# Nanobody design against a Butyrivibrio ParE toxin

The target is the ParE toxin of the type II toxin-antitoxin system parDE, from an unclassified Butyrivibrio.

Target sequence: MNVFEVKATTQAEEQIREIAYHISVTLQAPDAAAAMLDDLDEAFETISKNPERQFLVEEEPWHSEGVRKIKVKNYLVYFWIDIEHAAVQVTGVCYAKRDQKKFLSKMDLH

Starting nanobody, numbered sequentially along the chain: QVQLQESGGGLVQAGGSLRLSCAASGTSGIIRSMGWYRQAPGKERELVAGITSTGKTNYADSVKGRFTISRDNAKNTVYLQMNSLKPEDTAVYYCAVRVFLFDGSPLIYTYWGQGTQVTVSS

Backbone model:
Amino acid sequence: MNVFEVKATTQAEEQIREIAYHISVTLQAPDAAAAMLDDLDEAFETISKNPERQFLVEEEPWHSEGVRKIKVKNYLVYFWIDIEHAAVQVTGVCYAKRDQKKFLSKMDLH
Amino acid sequence: QVQLQESGGGLVQAGGSLRLSCAASGTSGIIRSMGWYRQAPGKERELVAGITSTGKTNYADSVKGRFTISRDNAKNTVYLQMNSLKPEDTAVYYCAVRVFLFDGSPLIYTYWGQGTQVTVSS
Repeated sequence: MNVFEVKATTQAEEQIREIAYHISVTLQAPDAAAAMLDDLDEAFETISKNPERQFLVEEEPWHSEGVRKIKVKNYLVYFWIDIEHAAVQVTGVCYAKRDQKKFLSKMDLH
Repeated sequence: QVQLQESGGGLVQAGGSLRLSCAASGTSGIIRSMGWYRQAPGKERELVAGITSTGKTNYADSVKGRFTISRDNAKNTVYLQMNSLKPEDTAVYYCAVRVFLFDGSPLIYTYWGQGTQVTVSS
């Protein structure tokens, strides 16, 4: 059974850091920030094992580029599958109620 | 920089109990998980028990039913209650704390305590 290495772009790592900082420091809820990070770890394990089971993003050009999304409670994680290197590239993490077209327009794929 | 204060080790007779504690201070991030490892002379360091921020626990098979890990998130402190101690539990016990860092790389970093000796006599 194939297990894909999960990688994240610098942009995606910065987004995770910003979300965690906001919850922990700005909202003064460090236990909630830790729980969110645990939820992300579980999502990364899921896409490591079954990345092709996640829905493709409908909007072009991301649909044709093979960008997929997985919902993790109140967050969306965007990624694509690098079959040649047996890896999953996480390209974005954002709050699910955010304007997704605007978020996608600024998303780095590499 | 995170500082870890370990306490509770010592010499105890077989069948006895000890409670280890480890308090983390100075963190610039989110404590993800805390745990205890041990290393006997000439052996590799091994996981004893771990606990996540949400309270999920895991234990080495050799200590299940005898050791209990717990944490106090308000004090950033992890505890290891060690009951029914055996001579084979003799080791240096190390606190380990995984922290998600807000400033810099890596995104997650592990801090280790200096270790506390536990000696169980027969």

All structures and binding outcomes here are computed predictions, not experimental measurements.

## CDR2 and CDR3 along the target helices

Trial 1 makes the binder replacements p.Thr54Asp + p.Phe100Ile. Predicted affinity decreases sharply. In the parent sequence, the best design so far, CDR2 Thr54 rests on target Ala35, and CDR3 Phe100 lies against target Ile16, Arg17, Ala20 and Leu37. The variant cannot be placed reliably. Isoleucine may cover this largely nonpolar patch less well than a ring, although the new aspartate could also be responsible.

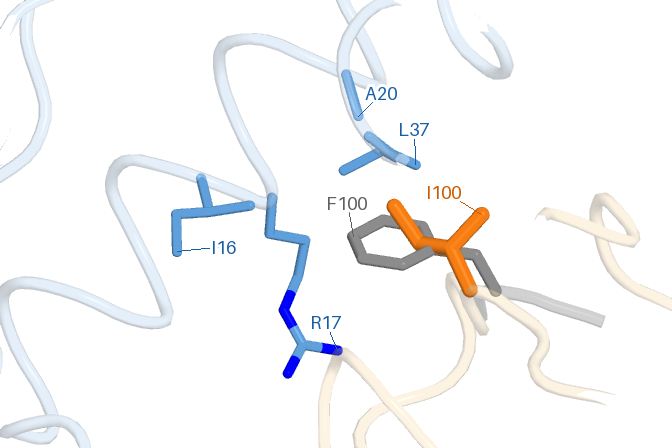
p.Phe100Ile with target Ile16, Arg17, Ala20 and Leu37, showing the old side chain in gray, the new one in orange and target residues in blue. Throughout, dashed lines are the polar contacts of just the one model drawn; the text counts only contacts that most of the models share.

Trial 2, p.Leu101Asp + p.Gly104Ser, leaves predicted affinity about the same. These CDR3 positions originally hydrogen-bond to target Arg17 through their backbones. Ser104 keeps its bond, while Asp101 only grazes that arginine. The pose shifts, and binder Arg32 trades its salt bridge to target Asp41 for packing contact. Gains and losses may offset each other, and the parent sequence stays.

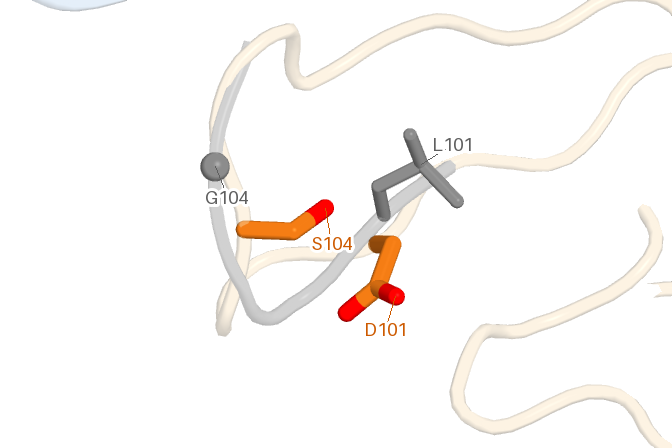
p.Leu101Asp + p.Gly104Ser, with the old binder superimposed on the new pose.

Trial 3 introduces p.Lys56Gly + p.Gly104Val, and the modelled interaction gets weaker. CDR2 Lys56 has no persistent contact to lose, whereas the binder's Gly104 backbone bonds to target Arg17. No dependable pose emerges. Since serine appears tolerated at 104, branched valine may restrict the loop, but the added flexibility at 56 is another possible cause.

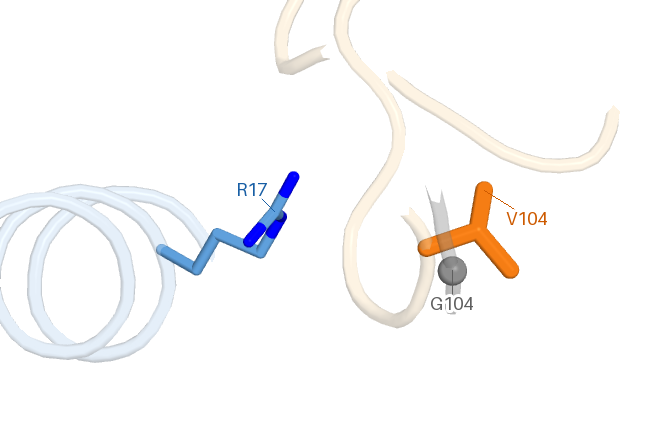
p.Gly104Val beside target Arg17.

Trial 4, p.Phe102Gly + p.Leu107Gln, is predicted to destabilize the complex greatly. In the parent sequence, CDR3 Phe102 covers target Ala20, Tyr21 and Val25, and binder Leu107 brushes target Glu13 and Arg17. The variant's placement is uncertain. Glycine removes the whole aromatic side chain and glutamine makes a nonpolar position polar, so lost hydrophobic surface is a plausible explanation.

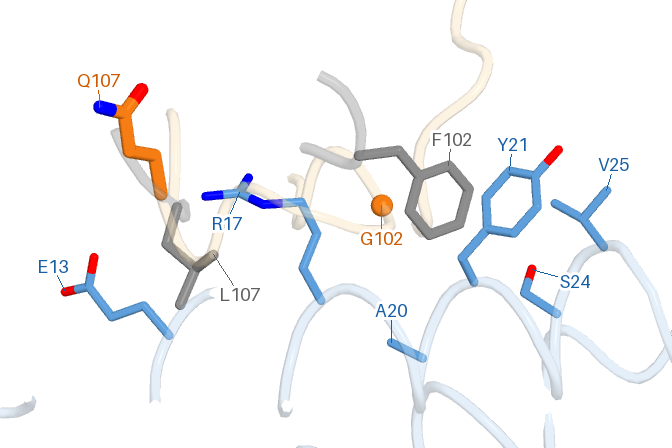
p.Phe102Gly + p.Leu107Gln overlaid on the earlier pose, with target Glu13, Arg17, Ala20, Tyr21, Ser24 and Val25.

## CDR2 near target Ala35 and Asp38

Trial 5 makes p.Thr52Ser + p.Ile108Asn. Predicted affinity increases sharply. CDR2 residue 52 only skims target Asp38 before and after, and CDR3 residue 108 has no lasting target contact in either form. Elsewhere, binder Arg98 gains a salt bridge to target Asp41. Removing a methyl group at 52 or adding polarity at 108 may let the loops settle differently, but their contributions cannot be separated. Both replacements enter the parent sequence.

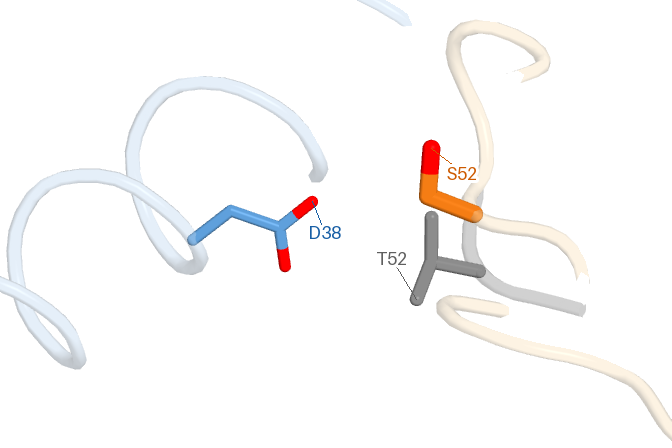
p.Thr52Ser beside target Asp38.

With trial 6, p.Ser52Tyr + p.Thr54Arg, the nanobody is far less likely to bind, by the model. Binder Tyr52 remains in marginal contact with target Asp38, and binder Arg54 packs against target Ala35, which threonine only grazes in the current parent sequence. These contacts do not explain the loss. Bulky side chains may simply fit this part of CDR2 poorly.

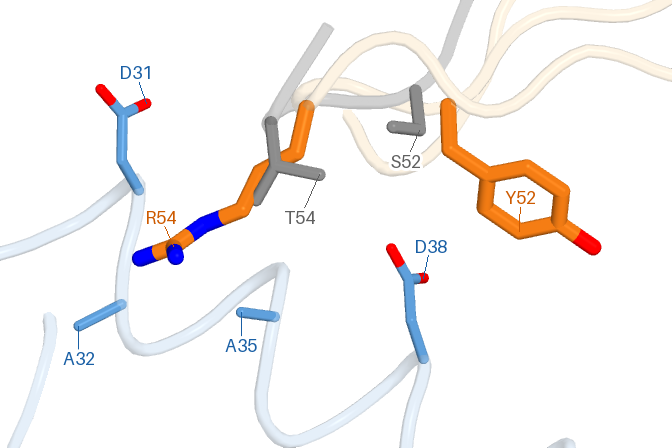
p.Ser52Tyr + p.Thr54Arg with target Asp31, Ala32, Ala35 and Asp38.

## Binder position 32 and the loop beside target Arg17

Trial 7 introduces p.Arg32Leu + p.Ser105Gly, and predicted affinity decreases. CDR1 Arg32 forms salt bridges with target Asp38 and Asp41, lies against target Leu37 and bonds to its backbone. Leucine packs against target Ala34 and Leu37 but offers the carboxylates no polar partner, which probably matters. In CDR3, the backbone bond to target Arg17 moves from Gly104 to Gly105.

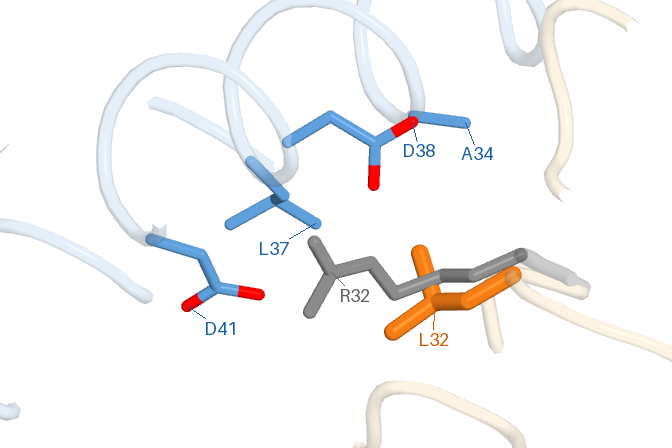
p.Arg32Leu with target Ala34, Leu37, Asp38 and Asp41.

Trial 8, p.Phe102Met + p.Ser105Asn, is predicted to destabilize the complex. Binder Met102 still reaches target Tyr21 and Val25, but lacks phenylalanine's contact with target Ala20 and the backbone bond to target Arg17. Binder Asn105 loses serine's faint contact with target Glu13 and Arg17. A flexible methionine may hold the loop against the helix less effectively than a rigid ring.

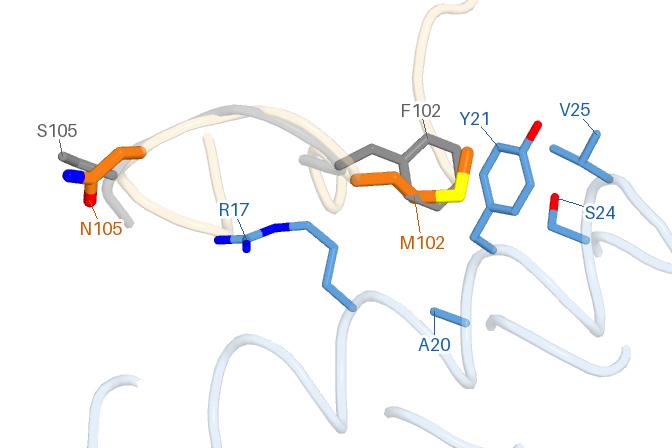
p.Phe102Met + p.Ser105Asn with target Arg17, Ala20, Tyr21, Ser24 and Val25.

Trial 9 introduces p.Arg32His + p.Leu101Asn, and the modelled interaction gets stronger. Binder His32 gives up arginine's salt bridges, instead packing against target Ala34, Leu37 and Asp38 and hydrogen-bonding to that aspartate. Binder Asn101 has no steady contact, where leucine lightly touches target Arg17.

The neighbors adjust too. Binder Ile30 moves from target Ala20 and Ser24 to Leu37, binder Ser33 gains a backbone bond to target Asp38, and binder Ser53 meets target Ala34, while binder Phe102 leaves target Val25. The compact, polar histidine may let CDR1 and CDR2 sit closer to the helix, though Asn101 could contribute indirectly. Both replacements are carried into the parent sequence.

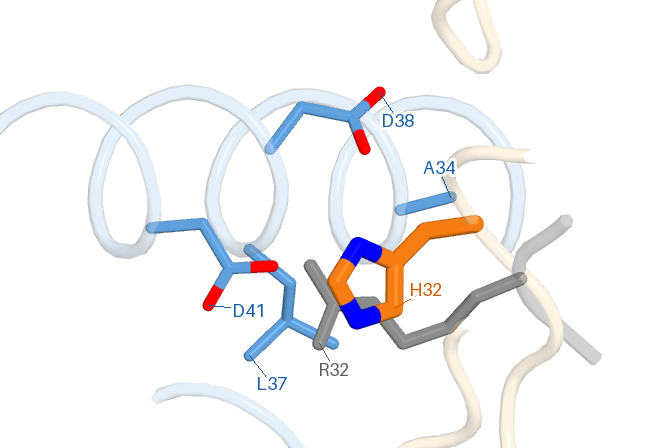
p.Arg32His with target Ala34, Leu37, Asp38 and Asp41.

## The CDR3 aromatic pair

In trial 10, p.Phe100Tyr + p.Phe102Tyr, predicted affinity decreases greatly. Binder Tyr100 retains target Ile16 and Leu37, and binder Tyr102 retains target Tyr21 and the backbone bond to target Arg17. Neither ring still packs against target Ala20. New contacts elsewhere, including a hydrogen bond from binder His32 to target Asp41, do not compensate. The added hydroxyls may displace the rings from a surface that suits nonpolar groups.

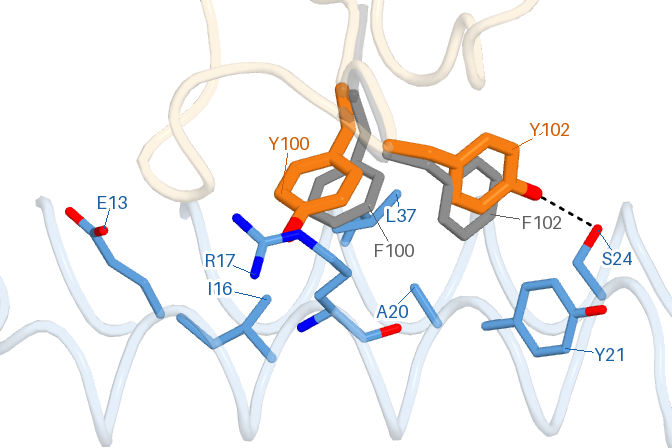
p.Phe100Tyr + p.Phe102Tyr with target Glu13, Ile16, Arg17, Ala20, Tyr21, Ser24 and Leu37.

## Around target Asp38 and Asp41

Trial 11, p.Ser33Met + p.Arg98Phe, makes the nanobody much less likely to bind, by the model. In the parent sequence, the CDR1 Ser33 backbone bonds to target Asp38 and CDR3 Arg98 pairs with target Asp41. The variant has no reliable pose. Phenylalanine cannot supply that salt bridge, and the larger methionine may hinder the backbone's approach.

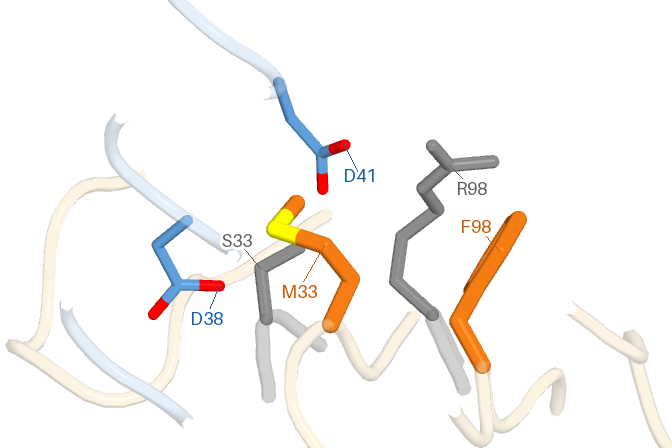
p.Ser33Met + p.Arg98Phe with target Asp38 and Asp41.

Trial 12 makes p.Ser33His + p.Lys56His. The modelled interaction gets much weaker. Binder residue 33 loses its backbone bond to target Asp38, and binder residue 56 loses a glancing contact with target Glu42. Binder Ser53 also loses its packing against target Ala34, its bond to the target Ala35 backbone and its own backbone bond to target Asp38. This suggests that bulk at 33 disturbs the neighboring CDR2.

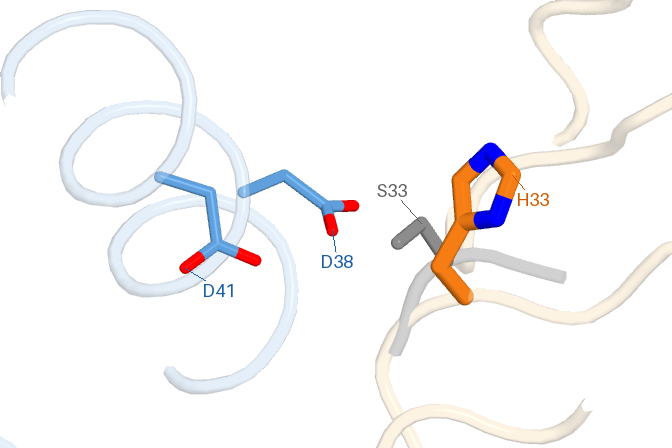
p.Ser33His with target Asp38 and Asp41.

## The nonpolar surface around target Ala20 and Leu37

Trial 13, p.Phe100Leu + p.Phe102Val, is predicted to destabilize the complex severely. Binder Leu100 keeps target Leu37 but no longer reaches target Ile16 or Ala20. Binder Val102 merely brushes target Arg17, without the backbone bond or the packing against target Ala20 and Tyr21. Both side chains remain hydrophobic, so size and flat shape appear to matter as well.

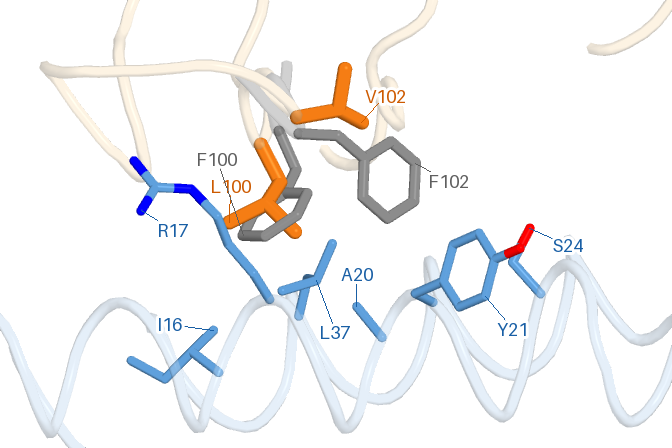
p.Phe100Leu + p.Phe102Val with target Ile16, Arg17, Ala20, Tyr21, Ser24 and Leu37.

Trial 14 introduces p.Ile30Thr + p.Phe100Arg, and predicted affinity decreases steeply. CDR1 Thr30 loses isoleucine's contacts with target Ala34 and Leu37. Binder Arg100 keeps target Leu37 and gains a salt bridge to target Asp41, but leaves target Ile16 and Ala20. The pose shifts, and binder Ser33 loses its bond to target Asp38. The new charge pair seems a poor exchange for nonpolar coverage.

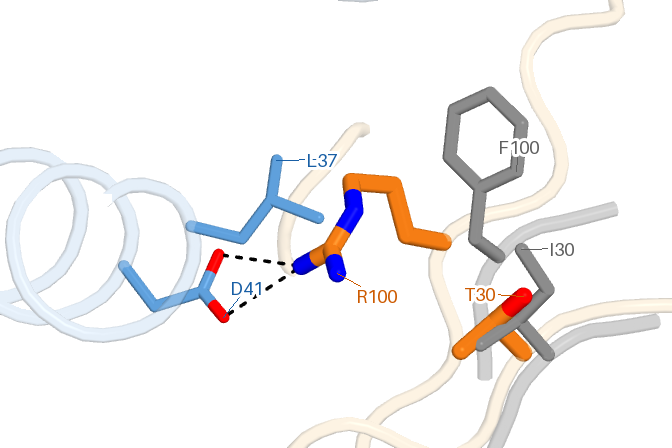
p.Ile30Thr + p.Phe100Arg with target Leu37 and Asp41, the old binder superimposed on the new pose.

## CDR1 along target Ala34 to Asp41

Trial 15 makes p.Ile30Phe + p.Ser33His. By the model, binding becomes far less likely. The parent sequence sets Ile30 against target Ala34 and Leu37 and the Ser33 backbone against target Asp38, but the variant's contacts are too uncertain to read. His33 also accompanies the large loss in trial 12, so phenylalanine at 30 cannot be judged separately.

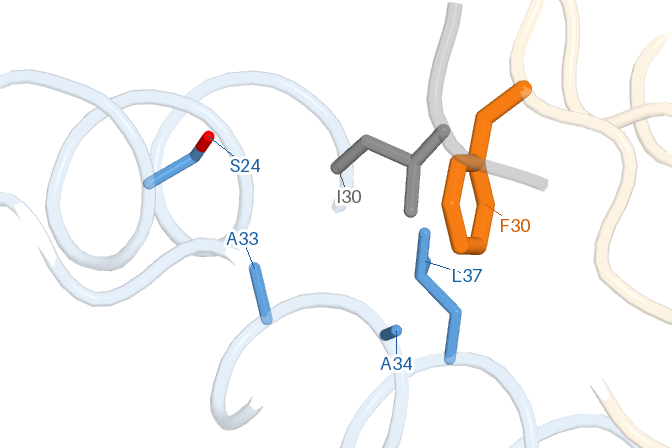
p.Ile30Phe with target Ser24, Ala33, Ala34 and Leu37.

In trial 16, p.His32Arg + p.Ser52Ala, the modelled interaction gets far weaker. Binder Arg32 recovers its salt bridges to target Asp38 and Asp41, while binder Ala52 loses serine's light contact with target Asp38. Binder Ile30, Ser33 and Ser53 lose the contacts gained in trial 9. This supports the inference that close fit matters more than charge at 32, although removing the hydroxyl at 52 may also be costly.

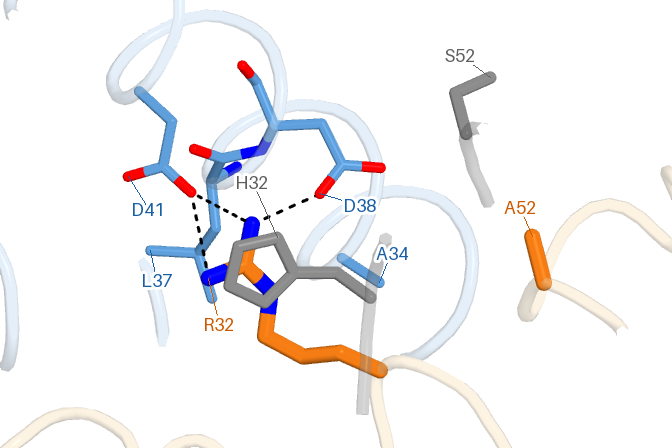
p.His32Arg + p.Ser52Ala with target Ala34, Leu37, Asp38 and Asp41.

## The whole interface

The best design comes from trial 9 and carries p.Arg32His + p.Thr52Ser + p.Leu101Asn + p.Ile108Asn. Its predicted affinity is much higher than that of the starting nanobody, and its interface is modelled with confidence.

Final sequence: QVQLQESGGGLVQAGGSLRLSCAASGTSGIIHSMGWYRQAPGKERELVAGISSTGKTNYADSVKGRFTISRDNAKNTVYLQMNSLKPEDTAVYYCAVRVFNFDGSPLNYTYWGQGTQVTVSS

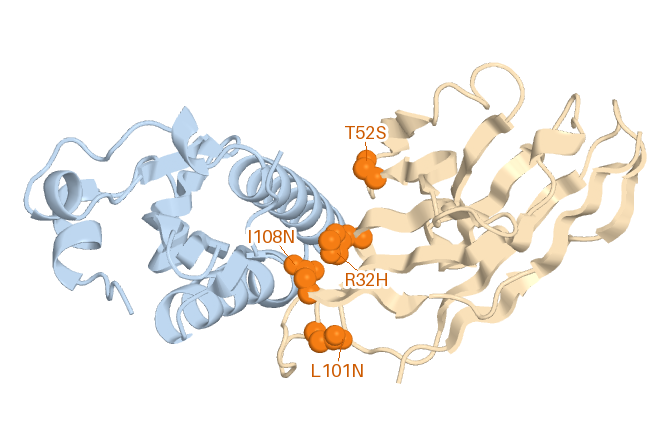
The final complex, with the target in pale blue, the binder in pale orange and side chains that differ from the start as orange spheres.

The predictions favor a binder that covers the target's nonpolar helical surface. Phenylalanine suits binder position 100, over target Ile16, Ala20 and Leu37, and position 102, over target Ala20 and Tyr21 with a backbone bond to target Arg17. Aliphatic side chains flank them: binder Ile30 on target Ala34 and Leu37, and binder Leu107 on target Glu13, Ile16 and Arg17.

Around target Asp38, the predictions favor compact polar residues. Binder His32, the Ser33 backbone and Ser53 supply hydrogen bonds, with Ser52 nearby. Positive charge fits at binder Arg98, opposite target Asp41.

Because all replacements come in pairs, preferences at single positions remain inferences. Within that limit, the predictions argue against shrinking or adding polarity to the binder's rings at 100 and 102, placing bulky residues at 33 or 52, removing the charge at 98, and gaining salt bridges at the expense of close packing.